Designing a Minibinder for a DUF3024 Protein

A tyrosine sits in a loop near the C-terminus of our target, a bacterial DUF3024 domain-containing protein, offering a partner both an aromatic ring and a stretch of backbone. A 79-residue minibinder is modelled against this site. All structures and binding outcomes here come from computation, not experiment.

Target: MAFSEIELKRIEKEVGDFCEKRSPVEIRDKLSFQYRIKAHDVIIYTRRPRWDNPKEWMESDMAKIKYVRTSNMWQLFWQRANGKWFSYEPFPHSKNLKSIIEEIEADQYGCFFG

Starting binder: GKEVEITDERVIESLLRYAQEYGNSRFRGISPSDAELVVTVSDSPKNDKFVRVTFFDKDGFYLGAIPMRKSELEEILNQ

Here is the predicted structure of the unmutated complex.
Amino acid sequence: MAFSEIELKRIEKEVGDFCEKRSPVEIRDKLSFQYRIKAHDVIIYTRRPRWDNPKEWMESDMAKIKYVRTSNMWQLFWQRANGKWFSYEPFPHSKNLKSIIEEIEADQYGCFFG
Amino acid sequence: GKEVEITDERVIESLLRYAQEYGNSRFRGISPSDAELVVTVSDSPKNDKFVRVTFFDKDGFYLGAIPMRKSELEEILNQ
């Protein structure tokens, strides 16, 4: 079940603005934040030139935001050392996507930018 | 929030092992036997069940942080 156009516009506003804010033009060739959507997952990731081959890009996932339609709830995940997604226990979900973005921005425990 | 430095070397080692198992991959590059670590614990104003555990090197440079439940911290402190 795909996101509606209204839902996509909300994602672009909250998540897209977050990514744009953290990707100023002067550093964008060295680091940018982007997002992708797969089903109901919104994944925020970074892009950097590869250290061993600067002509290629390396993408690293940073946060996952899952929409659960039956509960109208956004869930927040972070990536631990084993590469798997774990619930962000200090603030695991919200009905308000903006609140999820605010938690990622605050990064109070060093889980996302860390 | 209140920030407290951990000075007990056994506790520091236990906290680093916790961070290496449950934190992000940056902690796996830290050698506890060769590093003089500074570890602090601070309260979160947004969530009273968790603390932030923060690691620095001997020169004061930030190495990383991790959320930890207060109950889990107490278990390590009381080992």
């Amino acid at each position: 079940m795909a996101f509606s156009e209204i839902e996509l516009k909300r994602i672009e506003k909250e998540v897209g603005d977050f990514c744009e804010k953290r990707s100023p033009v002067e550093i964008r060739d060295k680091l940018s934040f982007q997002y992708r959507i797969k089903a109901h997952d919104v994944i925020i990731y970074t892009r950097r030139p590869r250290w061993d081959n600067p002509k290629e890009w390396m993408e690293s996932d940073m946060a996952k935001i899952k929409y659960v339609r039956t509960s109208n709830m956004w869930q927040l995940f972070w990536q631990r050392a084993n590469g798997k997604w774990f619930s962000y226990e200090p603030f695991p979900h919200s009905k308000n996507l903006k609140s999820i973005i605010e938690e990622i921005e605050a990064d109070q425990y060093g889980c996302f930018f860390g | 929030g209140k920030e407290v430095e951990i000075t007990d070397e056994r506790v520091i080692e236990s906290l680093l092992r916790y961070a290496q198992e449950y934190g992000n991959s940056r902690f796996r590059g830290i050698s506890p036997s060769d590093a003089e670590l500074v570890v602090t614990v601070s309260d979160s104003p947004k969530n009273d069940k968790f603390v932030r555990v923060t690691f620095f090197d001997k020169d004061g440079f930030y190495l990383g942080a991790i959320p930890m439940r207060k109950s889990e911290l107490e278990e390590i402190l009381n080992q």

Binder residues F50, R52, I66 and P67, on strands 3 and 4, gather around that tyrosine, target Y109. Binder residues 22 to 28 meet target R80, A81 and G114, while the binder loop from 44 to 47 reaches target P90, E103 and Q108. Each step makes substitutions in the current lead, the best binder so far.

Problem 1. What does G64→T + A65→L do on strand 4?

Solution. Predicted affinity falls sharply. Originally G64 grazes target G114, and A65 grazes target Y109 and G110; the variant cannot be placed reliably. Larger side chains may not fit here.

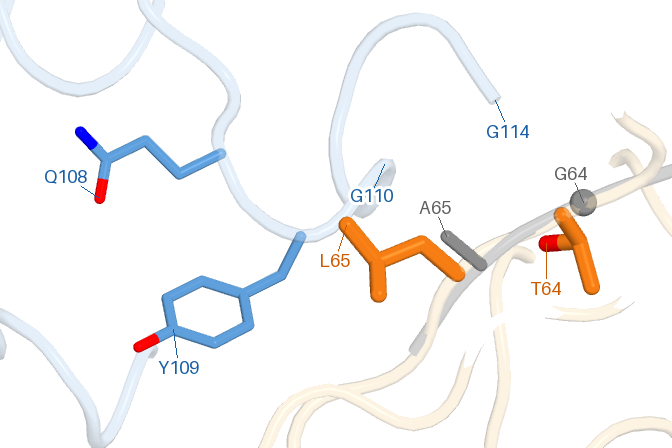
G64→T + A65→L near target Y109, G110 and G114, with old side chains gray, new ones orange and target residues blue. Here and below, any dashes link polar atoms that lie close in one sampled model; the text follows the consensus of the predictions, so the two can differ.

Problem 2. How does Y22→L + R28→N, in helices 1 and 2, fare?

Solution. There is a steep fall in predicted affinity. Y22 rests against target R80 and hydrogen-bonds to it through the binder backbone, while R28 touches target A81. No dependable pose remains, and either substitution could be responsible.

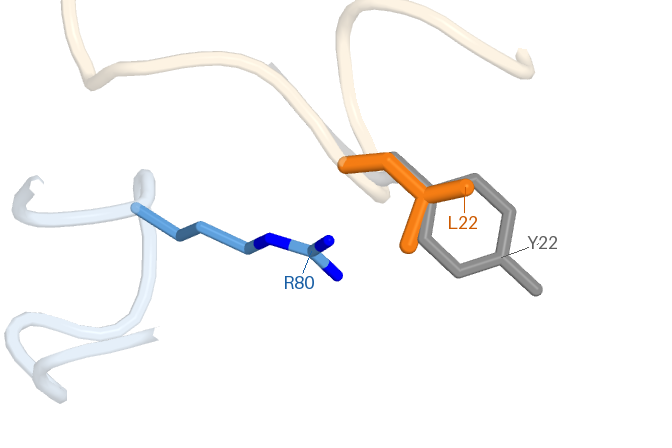
Y22→L beside target R80.

Problem 3. What follows from V51→I + R52→I on strand 3?

Solution. Predicted affinity falls a long way, and the pose becomes uncertain. V51 only brushes target Y109, but R52 lies against it and hydrogen-bonds to the backbone of target Q108. Isoleucine's side chain cannot make that bond, a plausible cause.

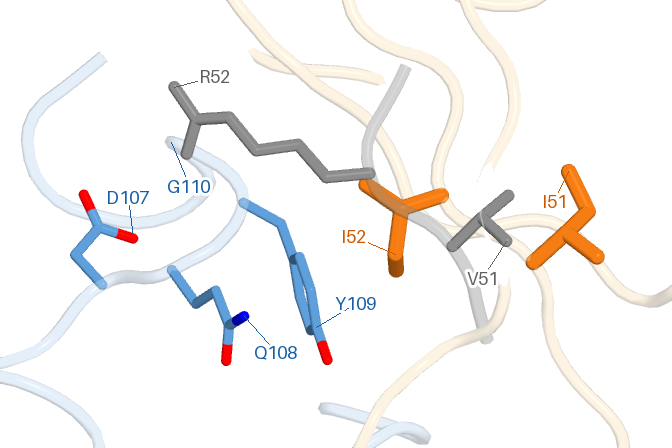
V51→I + R52→I near target Q108 and Y109.

Problem 4. What about R52→E + I66→L, on strands 3 and 4?

Solution. Again predicted affinity falls sharply, with no trustworthy pose. Glutamate cannot replace arginine as a donor to the backbone of target Q108. I66 bonds backbone to backbone with target Y109, which leucine could also do in principle, so suspicion leans toward position 52.

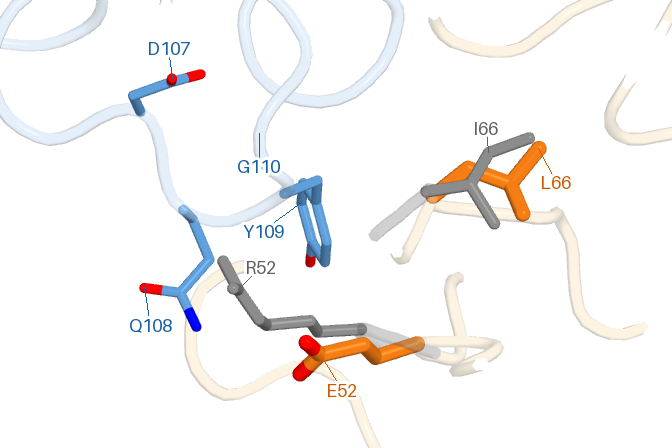
R52→E + I66→L near target D107, Q108 and Y109.

Problem 5. Where does I12→K + S44→A, in helix 1 and a loop, take the design?

Solution. Predicted affinity falls heavily, leaving no clear binding arrangement. S44 touches target Q108, and alanine removes its hydroxyl. I12 has no lasting target contact, so any harm from lysine may come through the binder's fold.

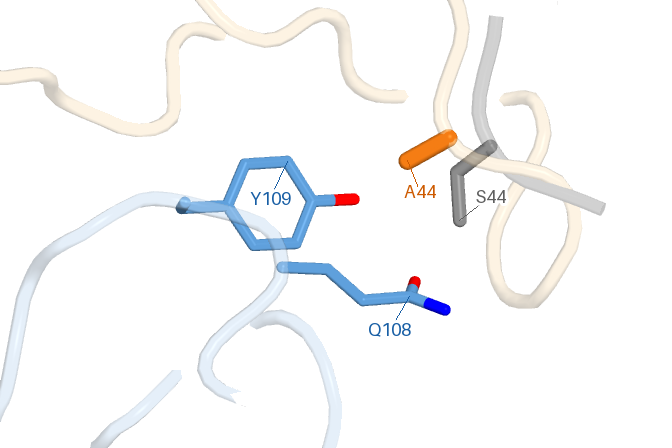
S44→A beside target Q108 and Y109.

Problem 6. What happens with F50→V + Y62→T, on strand 3 and a loop?

Solution. The result is a large fall in predicted affinity. F50 spans target E89, P90 and Y109, whereas the smaller valine reaches only E89. Threonine loses Y62's faint touch on target G110 and G114. New contacts appear elsewhere, but others vanish, including I66's backbone bond to target Y109. The phenyl ring probably helps seat the strands.

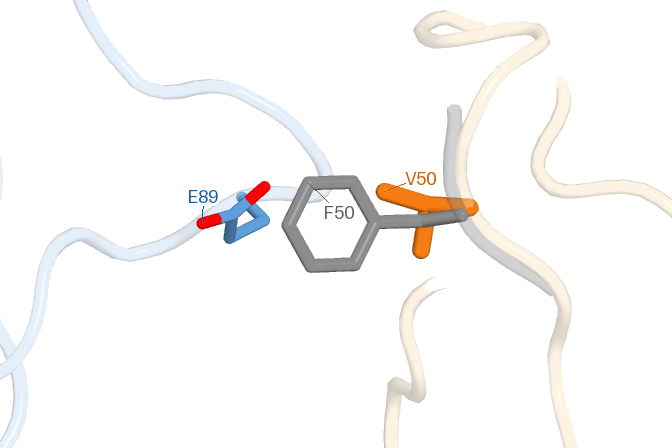
F50→V beside target E89, with the old binder laid onto the new pose.

Problem 7. How does N24→M + R28→Q, in a loop and helix 2, compare?

Solution. Predicted affinity falls. Methionine turns N24's glancing contacts into packing against target W78, G110 and C111, and Q28 still meets target A81. However, S25 leaves target A81, while F50's packing and I66's bond with target Y109 disappear. Filling one spot may unseat another.

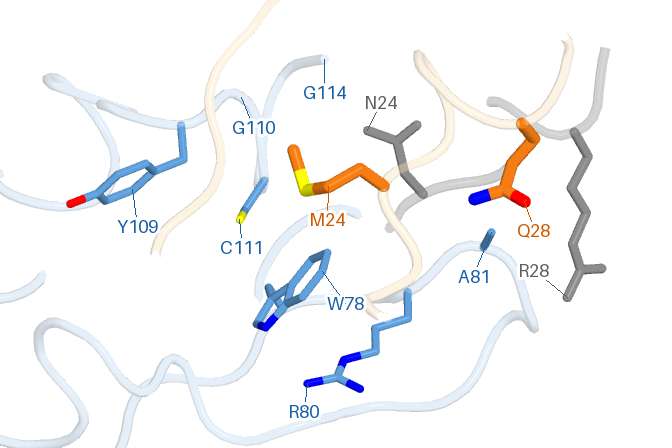
N24→M + R28→Q among target W78, A81, G110 and C111.

Problem 8. What comes of the loop substitutions P45→K + K46→R?

Solution. Predicted affinity rises, and this variant replaces the start as the current lead. R46 keeps lysine's salt bridge to target E103 and adds contact with target A106 and Q108, although binder R69 loses its salt bridge to target E89. Arginine's broad guanidinium group likely helps. Position 45 has no stable target contact before or after, but removing proline could also matter by freeing the loop.

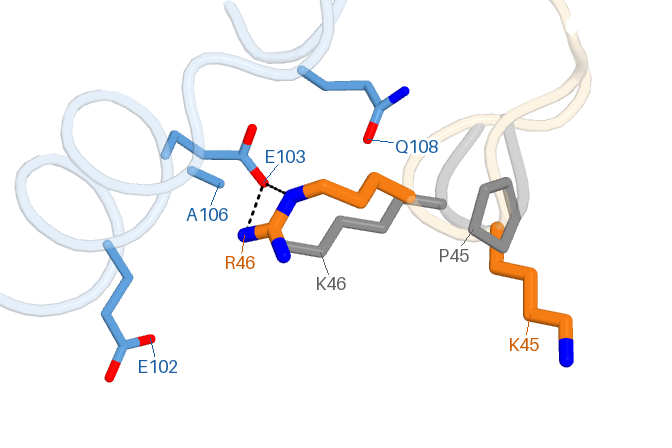
P45→K + K46→R near target E103, A106 and Q108.

Problem 9. What does Y62→M + A65→V do, in a loop and strand 4?

Solution. Predicted affinity falls far below the current lead's, without a reliable pose. In that lead, Y62 leans on target G114 and hydrogen-bonds to its backbone. Methionine lacks tyrosine's ring and hydroxyl, and valine may crowd target Y109 and G110.

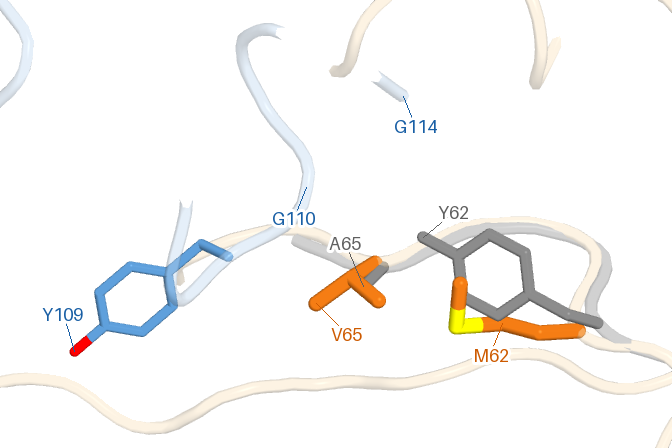
Y62→M + A65→V near target Y109, G110 and G114.

Problem 10. How does R46→E + G64→N, also in a loop and strand 4, turn out?

Solution. This step brings a steep fall in predicted affinity and an unresolved pose. Glutamate would put a negative charge near target E103, arginine's salt-bridge partner. Asparagine also adds bulk where G64 skims target G114, so repulsion is only one candidate explanation.

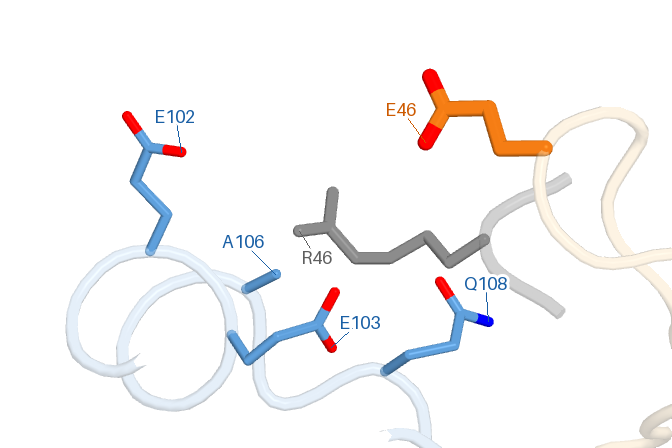
R46→E near target E102, E103, A106 and Q108, with the variant laid onto the earlier design's pose.

Problem 11. What is the effect of S25→K + R28→M in helix 2?

Solution. Predicted affinity rises, so both substitutions join the current lead. Both positions touch target A81 before and after, leaving the gain unexplained by contacts. Nonpolar methionine may suit alanine's methyl group, but lysine could equally contribute.

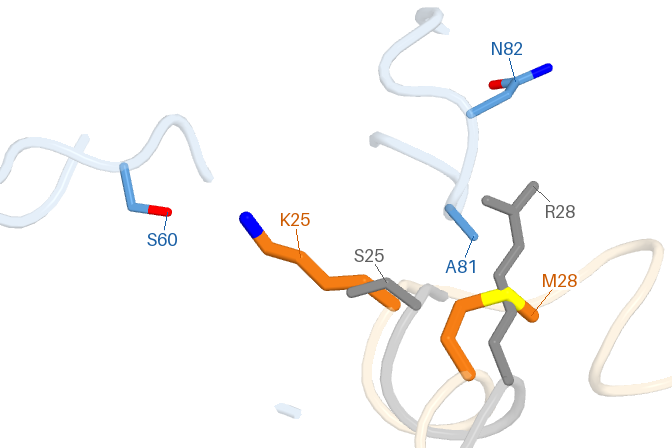
S25→K + R28→M near target S60, A81 and N82.

Problem 12. What follows from S44→K + A65→V, in a loop and strand 4?

Solution. Predicted affinity falls greatly, and no convincing complex emerges. S44 sits against target Q108, and A65 lies just within reach of target Y109 and G110. Either replacement may be too bulky.

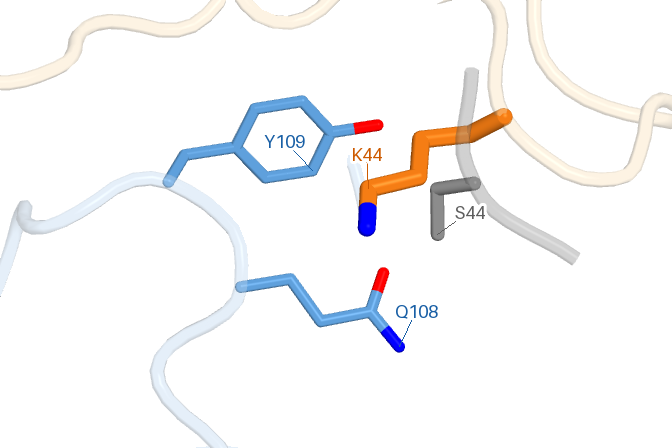
S44→K beside target Q108 and Y109.

Problem 13. How does Y22→L + I66→M, on helix 1 and strand 4, fare?

Solution. The fall in predicted affinity is large. Both positions keep their backbone bonds, to target R80 and Y109 respectively, and S44 gains a hydrogen bond to target Y109. Leucine, though, lies against target W78 instead of R80. Losing an aromatic ring beside arginine may hurt, but the contacts hardly explain so big a drop.

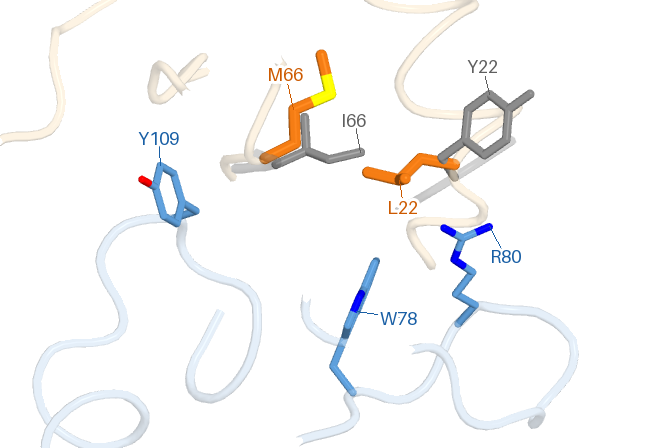
Y22→L + I66→M near target W78, R80 and Y109.

Problem 14. And Y22→L + M68→L, on the same helix and strand?

Solution. Predicted affinity falls sharply here too. L22 retains the backbone bond to target R80 without tyrosine's packing. S44 again bonds to target Y109, but I66's bond there is lost, as is M28's contact with target A81. Neither residue at 68 steadily touches the target, so any effect is presumably indirect.

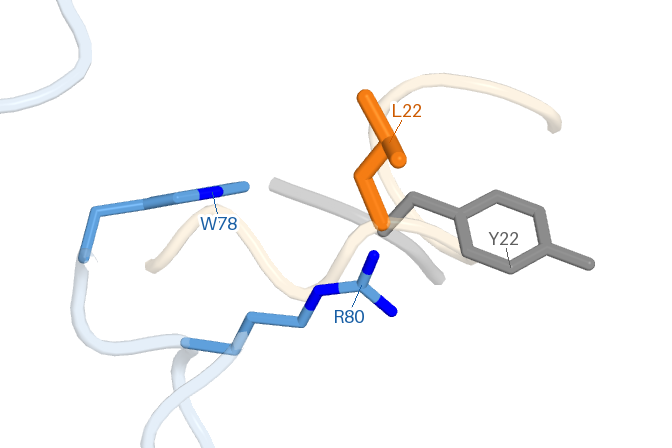
Y22→L beside target W78 and R80.

Problem 15. What about Y22→L + N24→A, in helix 1 and the following loop?

Solution. Predicted affinity falls. Leucine again trades packing against target R80 for W78 while keeping the backbone bond. Alanine loses the hydrogen bond that N24 makes to target G110's backbone in the current lead. New contacts from K25 to target R80 and S44 to target Y109 apparently do not compensate.

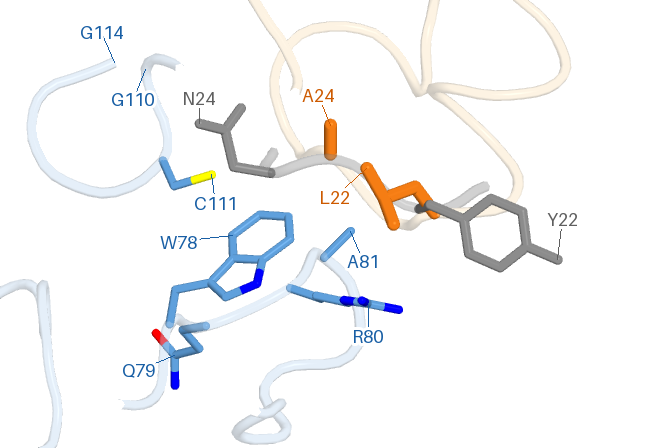
Y22→L + N24→A among target W78, R80, A81 and G110.

Problem 16. What does D8→S + M28→Q do, in a loop and helix 2?

Solution. It brings a fall in predicted affinity. Position 8 has no persistent target contact either way, and Q28 touches target A81 as M28 does, so contacts give no clear reason. A polar amide may suit this spot poorly, consistent with steps 2 and 7.

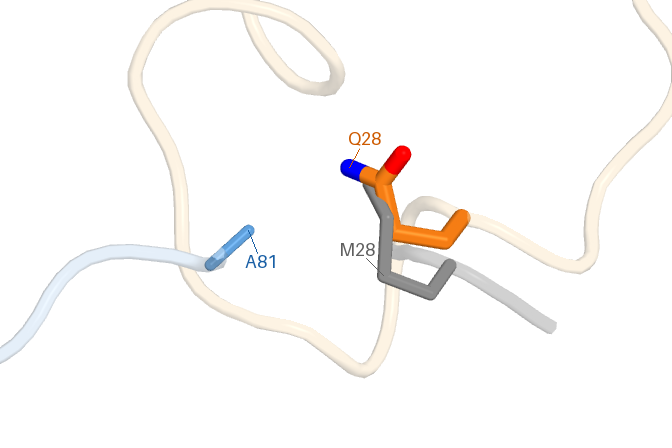
M28→Q beside target A81.

The best design comes from step 11 and carries P45→K + K46→R + S25→K + R28→M. Its predicted affinity is far above the start's, and its confidently modelled interface again includes the salt bridge from binder R69 to target E89.

Final binder: GKEVEITDERVIESLLRYAQEYGNKRFMGISPSDAELVVTVSDSKRNDKFVRVTFFDKDGFYLGAIPMRKSELEEILNQ

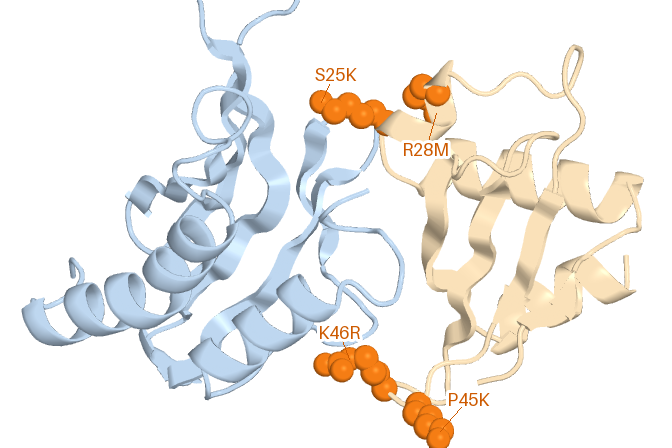
The final complex, with the target pale blue, the binder pale orange and side chains that differ from the start as orange spheres.

Because substitutions always come in pairs, each position's preference is an inference. Around target Y109, the predictions favor an aromatic F50, a hydrogen-bond donor in R52, and I66 pairing backbones with the target, with P67 alongside. They favor arginine at binder 46, facing target E103, and the long side chains of K25 and M28 over target A81. Binder Y22 supplies a ring against target R80, while N24, R26 and Y62 hydrogen-bond to the target's C-terminal backbone.

The predictions argue against enlarging binder G64 or A65, replacing S44, placing acids at 46 or 52 or amides at 28, and removing the rings at 22, 50 or 62. They also favor keeping the backbone bond to target Y109 over collecting new contacts at its expense.